Designing a minibinder for a Cytophagales acetyltransferase

The target is an acetyltransferase from Cytophagales, or possibly one domain of it: MLTYRVATAEDSQLYFDWANEPDTRRQSFNSAPISLETHAAWFSRKLIDANALLLVFSNEVGEPVGQVRFERKPVADMPDEIIIGVSVDARFRGRGLASQLIRQGCDACREQWGAVAIHAYIKPDNQASIRSFEKGGFTFSHESGKFGVPSLVYVLPA

The starting binder is: KRKLTKKQRIKLALFLVKYLGADNPDEISDEEFEKFLDNPEEFAASKGEEAMEEVKEILKNKN

This is the structural model for those sequences.
Amino acid sequence: MLTYRVATAEDSQLYFDWANEPDTRRQSFNSAPISLETHAAWFSRKLIDANALLLVFSNEVGEPVGQVRFERKPVADMPDEIIIGVSVDARFRGRGLASQLIRQGCDACREQWGAVAIHAYIKPDNQASIRSFEKGGFTFSHESGKFGVPSLVYVLPA
Amino acid sequence: KRKLTKKQRIKLALFLVKYLGADNPDEISDEEFEKFLDNPEEFAASKGEEAMEEVKEILKNKN
């Protein structure tokens, strides 16, 4: 059983290191190395944003293993879109943790924001992520060009 | 290349994240950030008069 807590300012570097890990960059919509300065700016804004929920997950010995984050984003003439992001520390991959983070994170999101639909945007060639979200109860919905490149949208229905 | 203080770089990073809005908040590359820093006024012009005033104030105040 993993435990989790809400991120604090001390977690900025941890989030950065997870996001900037080379394999994670390759599977992201913008694969270039992330700017630490803009990451820090983004992170500080998200910690105080009522429309964001940033979590840190730890194993039984208290070692951080990954993150799950949620953002509520406005969509024209539609209910706000809830977008999930997940990273697993490279040292802990291959153990089924991603689907576990997704399930526990979505439960936390719904505890805070109620029975909401949750959306994951995934590159078509990222089969590991697709499998992890499917194991987390997500199903394919549609294709999107939201980030300027093709993406698959997987949804956990309300 | 424009010479910016550490404080100016921090303020410009906060400015950039603010005006990109919800669509692009969390994955700005080093290359994209440095390009923005070379001419932040160009970005600000596309966002409106208030954004231009903000960026000019950041660039004016080297402390």

All structures and binding outcomes described here are computed, not measured.

1. Q: Does the binder mutation P40L compromise predicted binding relative to the starting design, our first reference? A: Yes, severely. Binder P40 sits in helix 3 and makes no lasting contact with the target, yet with leucine there the binder cannot be placed with confidence. The contacts do not explain this, though proline may help set the binder's own shape. P40 stays.

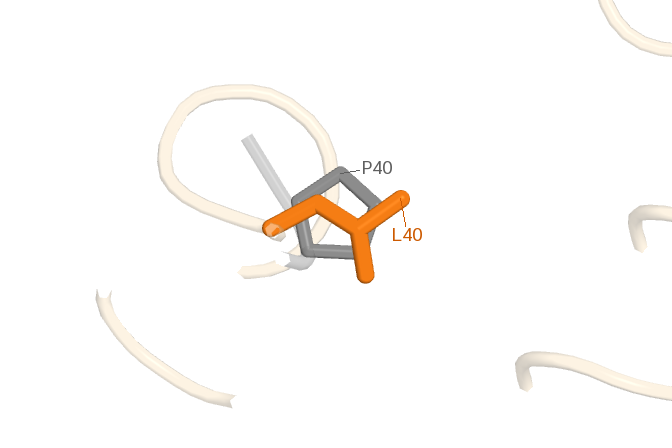
P40L is overlaid on the earlier pose, with the old side chain gray and the new one orange; target residues, blue in close-ups, are too distant to appear here. Dashes in these pictures mark polar contacts in a single prediction; some don't hold up in repeat predictions, and the text doesn't count them.

2. Q: Is E27Y predicted to be affinity-enhancing, affinity-reducing or neutral? A: Affinity-reducing. In the binder's loop, E27 forms a salt bridge with target R25 and a backbone hydrogen bond to target N30. Tyrosine keeps the hydrogen bond but has no negative charge to offer the arginine, which probably accounts for the decline. The reference is unchanged.

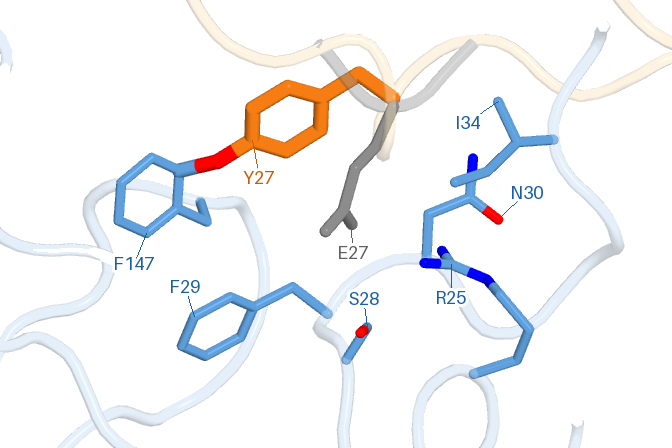
E27Y is shown with target R25, S28, F29, N30, I34 and F147.

3. Q: Which label fits the prediction for I10M: beneficial, detrimental or neutral? A: Beneficial. I10, in binder helix 1, has no consistent contact with the target, whereas methionine rests against A40 and A41 on a target helix. Its longer, flexible side chain appears to reach a small nonpolar patch that branched isoleucine misses. I10M is carried into the new reference.

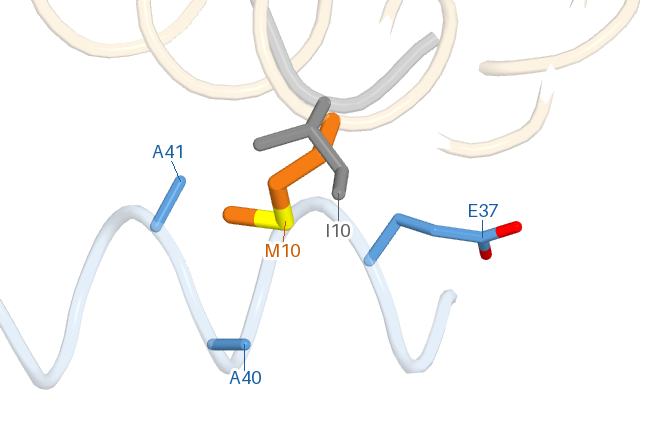
I10M is shown beside target E37, A40 and A41.

4. Q: If R9S/V17N/D26E were built, would it beat the reference at binding the target? A: Probably not; it is predicted to fall far short. In the reference, R9 of binder helix 1 pairs with target E37, and V17 on the same helix nestles against target A41, W42 and R45. Binder loop residue D26 touches target W42 and forms a salt bridge with target R69. The variant yields no reliable bound arrangement, so its contacts are unknown. Removing a charge pair and placing a polar amide on a largely nonpolar patch are plausible costs, but no single mutation can be blamed. None is kept.

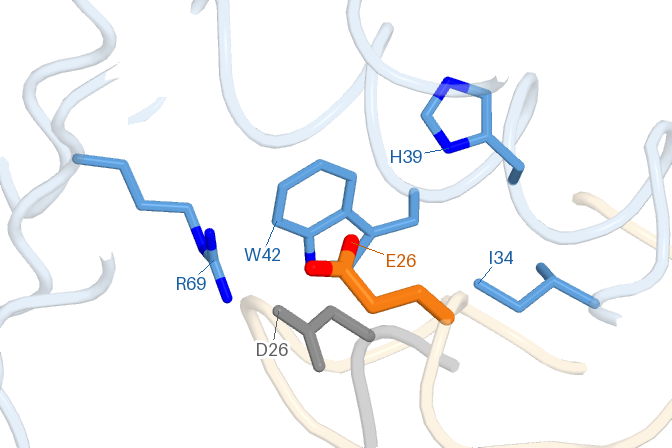
D26E is overlaid on the earlier pose, near target I34, H39, W42 and R69.

5. Q: How is predicted binding affected by D30E? A: Positively. D30, in binder helix 2, shares a backbone-to-backbone hydrogen bond with P33 in a target loop. Glutamate preserves that bond and also leans against the proline. Since the charge is the same, the extra methylene group likely supplies useful reach. The reference now carries I10M/D30E.

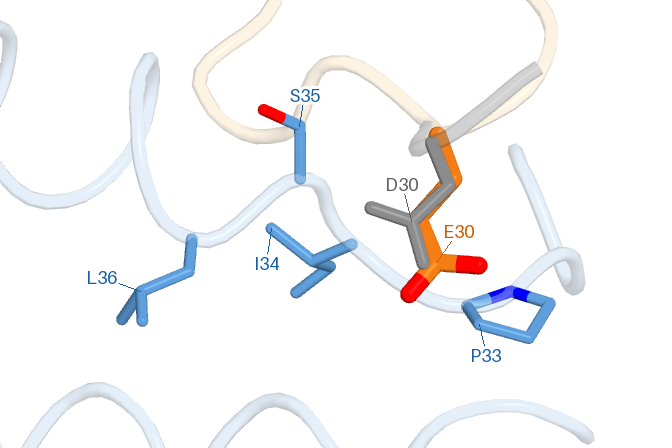
D30E is shown with target P33, I34, S35 and L36.

6. Q: Does A13L compromise modelled binding relative to the reference? A: Yes, by a wide margin. A13, in binder helix 1, lies against target E37 and T38. Leucine touches these and target A41, but the binder shifts. Binder P25 gains contacts with target F29, R69 and F147, while binder M10 leaves target A40 and A41, and binder V17 leaves target T38. The larger side chain seems to pry apart a close fit between the helices. A13 stays.

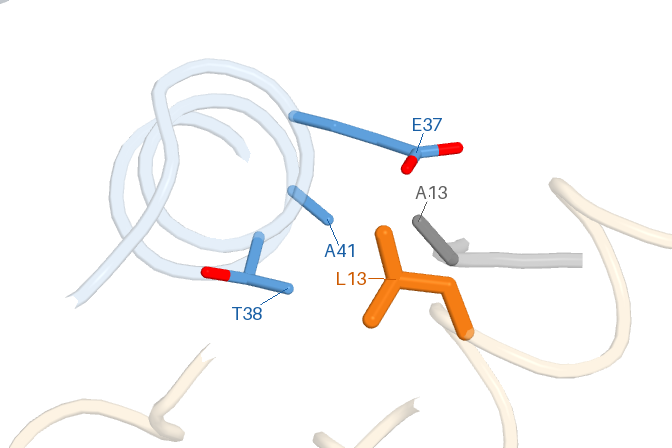
A13L is shown against target E37, T38 and A41.

7. Q: Would you classify E32P as enhancing, reducing or neutral for predicted affinity? A: Strongly reducing. E32, in binder helix 2, only grazes target N30, and proline makes no stable target contact. The binder moves: its S29 gains a hydrogen bond to target N30 and its E30 meets target S35, but its V17 loses target T38. Proline restricts the backbone and lacks an amide hydrogen, so it may distort this part of the helix. The mutation is dropped.

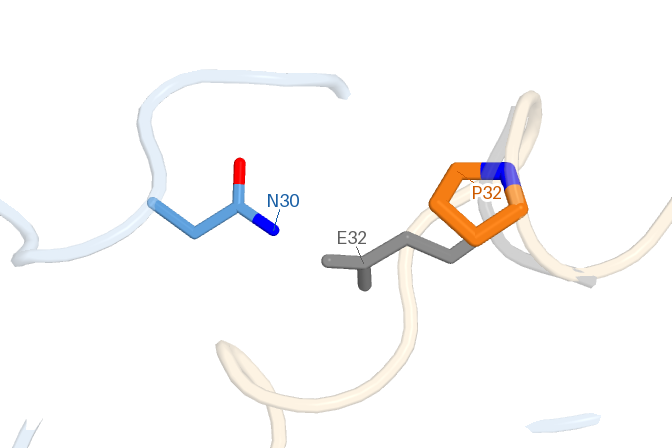
E32P is shown near target N30.

8. Q: Is R9H/N24S/I28V computed to be beneficial, detrimental or neutral? A: Detrimental. In binder helix 1, histidine loses the salt bridge that R9 makes with target E37. In the binder's loop, S24 gives up the faint contacts of N24 with target W42 and K73, while V28 retains both the backbone bond to target S35 and the contact with target T38. Elsewhere, binder D26 gains contact with target W42, and binder M10 separates from target A40 and A41. The lost charge pair is a reasonable suspect, since histidine is shorter and mostly neutral, but its effect is not isolated. The reference stands.

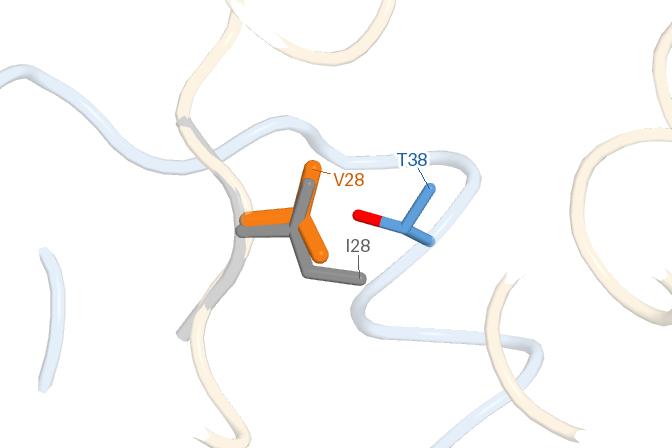
I28V is shown next to target T38.

9. Q: Assuming A22V/D26E/E32Q were made, would it outdo the reference at binding? A: Most likely, yes, according to the prediction. In the binder's loop, A22 has a backbone hydrogen bond to target K73, while V22 instead lies against target W42, a suitable partner for a nonpolar side chain. Binder D26 pairs with target R69 but sits near the like charge of target E71. E26 changes partners, forming a salt bridge with target R25, a hydrogen bond to target S28, and close contacts with target R25 and I34. In binder helix 2, Q32 brushes target N30 just as E32 does. Binder D23 also gains a salt bridge with target K73, although it comes near target E71. The rearranged loop contacts plausibly explain the gain, but the credit belongs to the set. All three mutations join the reference.

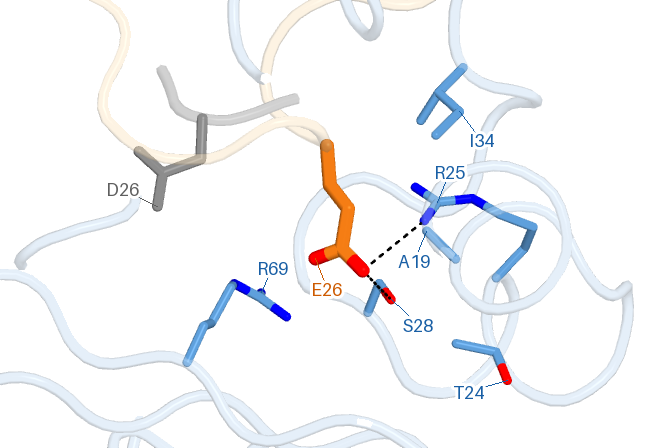
D26E is shown with the old binder overlaid on the new pose, among target A19, T24, R25, S28, I34 and R69.

10. Q: How does E26F affect computed binding? A: Negatively. The binder's loop loses the glutamate's salt bridge to target R25, its hydrogen bond to target S28 and its contact with target I34. Phenylalanine merely skims target N30. An uncharged aromatic ring apparently cannot replace a carboxylate among these polar partners, so E26 is retained.

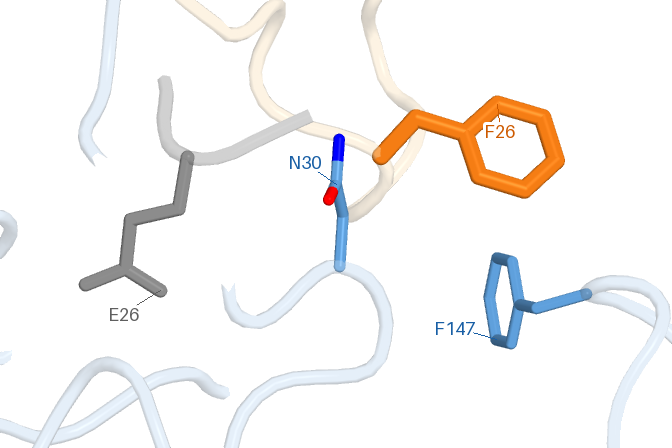
E26F is shown with the old binder overlaid on the new pose, near target N30 and F147.

11. Q: Is I28Q expected to compromise binding compared with the reference? A: Yes, greatly. Binder loop residue I28 shares a backbone hydrogen bond with target S35 and rests on target T38. Glutamine does the same, so the contacts do not account for the result. One possibility is that a branched, nonpolar side chain supports the loop better than a flexible, polar one. I28 stays.

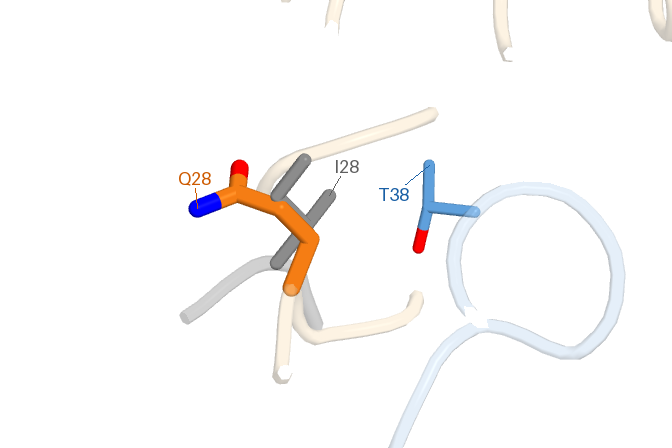
I28Q is shown beside target T38.

12. Q: Does the prediction class A13S/E26Q/E30K as affinity-enhancing, affinity-reducing or neutral? A: Sharply affinity-reducing. S13, in binder helix 1, still meets target E37 and T38. In the binder's loop, neutral Q26 touches target A19 in place of R25, S28 and I34. K30, in binder helix 2, keeps the backbone bond to target P33 but now leans on target S35. Binder M10 also loses target A40 and A41. Both the missing salt bridge and the lost nonpolar contacts could contribute, and this step cannot separate them. All three mutations are discarded.

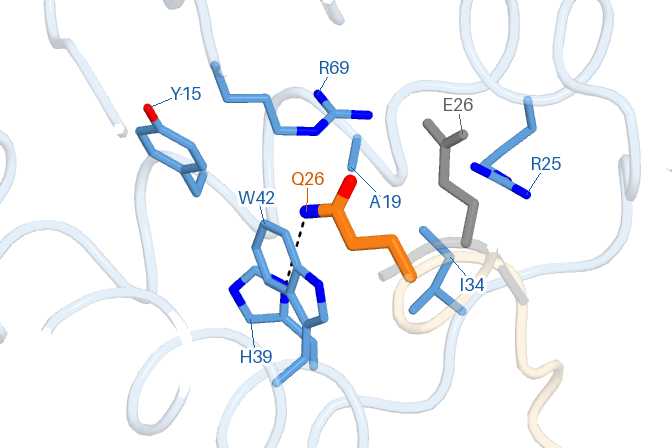
E26Q is shown among target Y15, A19, R25, I34, H39, W42 and R69.

13. Q: Which describes the modelled effect of L16A: beneficial, detrimental or neutral? A: Highly detrimental. L16, in binder helix 1, only just reaches target T38. Alanine makes no persistent target contact, and binder M10 again comes away from target A40 and A41. So large an effect from so marginal a contact suggests that leucine braces the binder itself, holding the helix in position. The reference keeps L16.

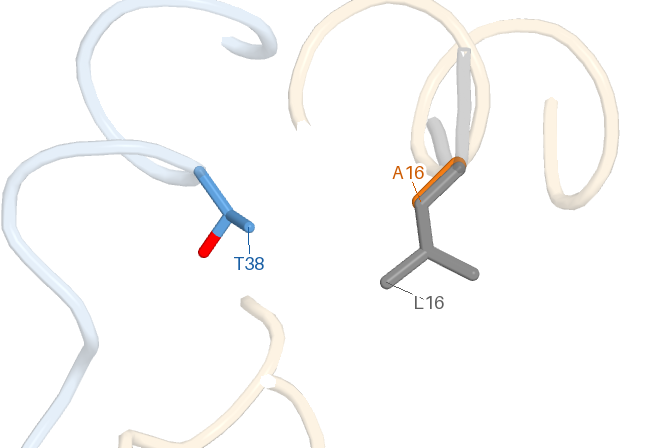
L16A is shown near target T38.

14. Q: If V22A/E26D/E30D were built, would it bind more tightly than the reference? A: Probably not; it is expected to lag far behind. All three mutations restore starting residues. In the binder's loop, A22 has a backbone hydrogen bond to target W42 in place of valine's packing. Binder D26 keeps the links to target R25 and S28 and adds a backbone bond to target N30, but no longer touches target I34. In binder helix 2, D30 stays hydrogen-bonded to target P33 while its packing moves to target S35. Binder I28 also loses its backbone bond to target S35. The shorter side chains seem to fit less well even with charge preserved, which agrees with step 5 for position 30. The reference is unchanged.

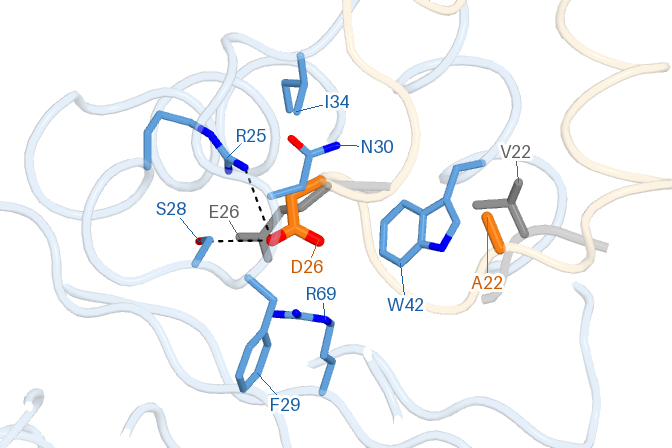
E26D and V22A are shown with target R25, S28, F29, N30, I34, W42 and R69.

15. Q: How is predicted binding affected by Q32L? A: Negatively. Q32, in binder helix 2, lightly contacts target N30, and leucine has no regular target partner. Binder E26 also stops packing against target R25. Glutamate and glutamine both appear here in reference designs, whereas proline and leucine each set the prediction back, so a polar, helix-compatible residue may suit this edge of the interface. Q32 stays.

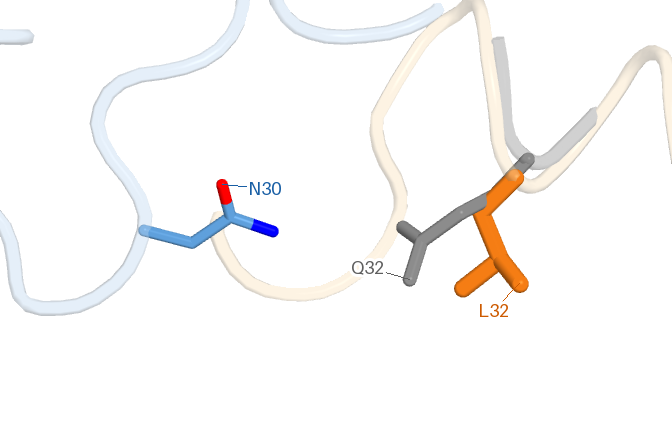
Q32L is shown beside target N30.

16. Q: Does K18Q compromise computed binding relative to the reference? A: Yes, substantially. K18, in binder helix 1, lies against target R45, and so does glutamine. The contacts leave the decline unexplained, particularly as removing a positive charge beside arginine might seem helpful. Lysine may matter for interactions within the binder. K18 is retained.

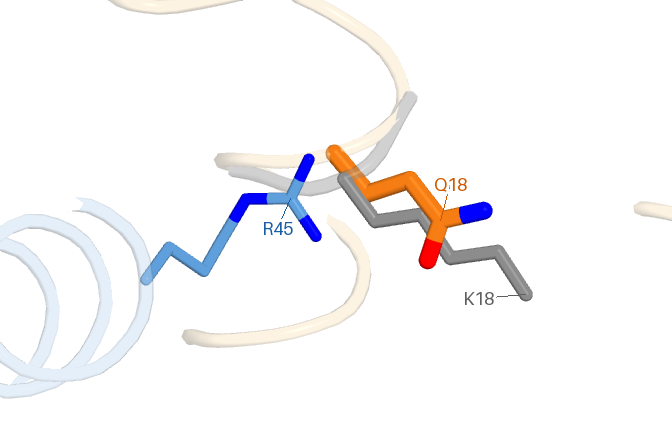
K18Q is shown against target R45.

The best design overall is the reference from step 9, which carries I10M/A22V/D26E/D30E/E32Q. It is predicted to bind far better than the starting design, and its interface is modelled with confidence. Its sequence is: KRKLTKKQRMKLALFLVKYLGVDNPEEISEEQFEKFLDNPEEFAASKGEEAMEEVKEILKNKN

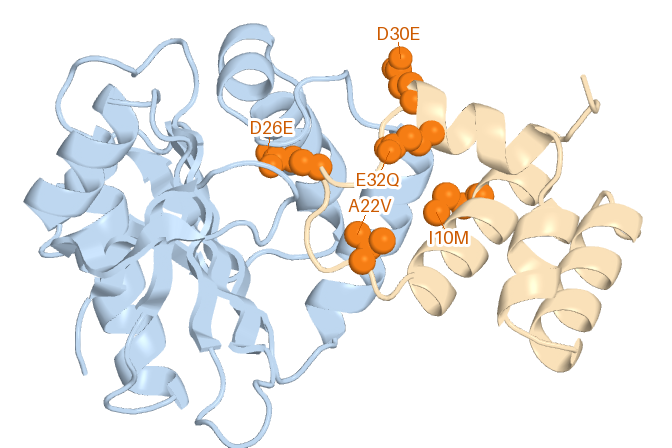
The whole final complex is shown with the target pale blue, the binder pale orange and the side chains that differ from the start as orange spheres.

Against this target, the predictions favor a binder helix that fits closely along the target helix bearing E37 to R45. Binder R9 supplies a positive charge for target E37, and binder M10 offers a long nonpolar side chain to target A40 and A41. Binder A13 stays small opposite target E37 and T38. The binder's nonpolar L14 and V17 cover target A41, with V17 also reaching target T38, W42 and R45.

In the binder's loop, the favored design places nonpolar V22 and P25 against target W42 and pairs acidic D23 with target K73. A glutamate at binder position 26 reaches target R25, S28 and I34, while nonpolar binder I28 rests on target T38 and bonds through its backbone to target S35. In binder helix 2, glutamate is preferred to aspartate at position 30 beside target P33, and aromatic F33 covers target S35, E37 and T38.

The predictions argue against bulk at binder position 13, aromatic replacements for the acids at 26 and 27, glutamine at 28, and proline or leucine at 32. They also favor keeping binder L16, K18 and P40, each of which matters more than its target contacts suggest.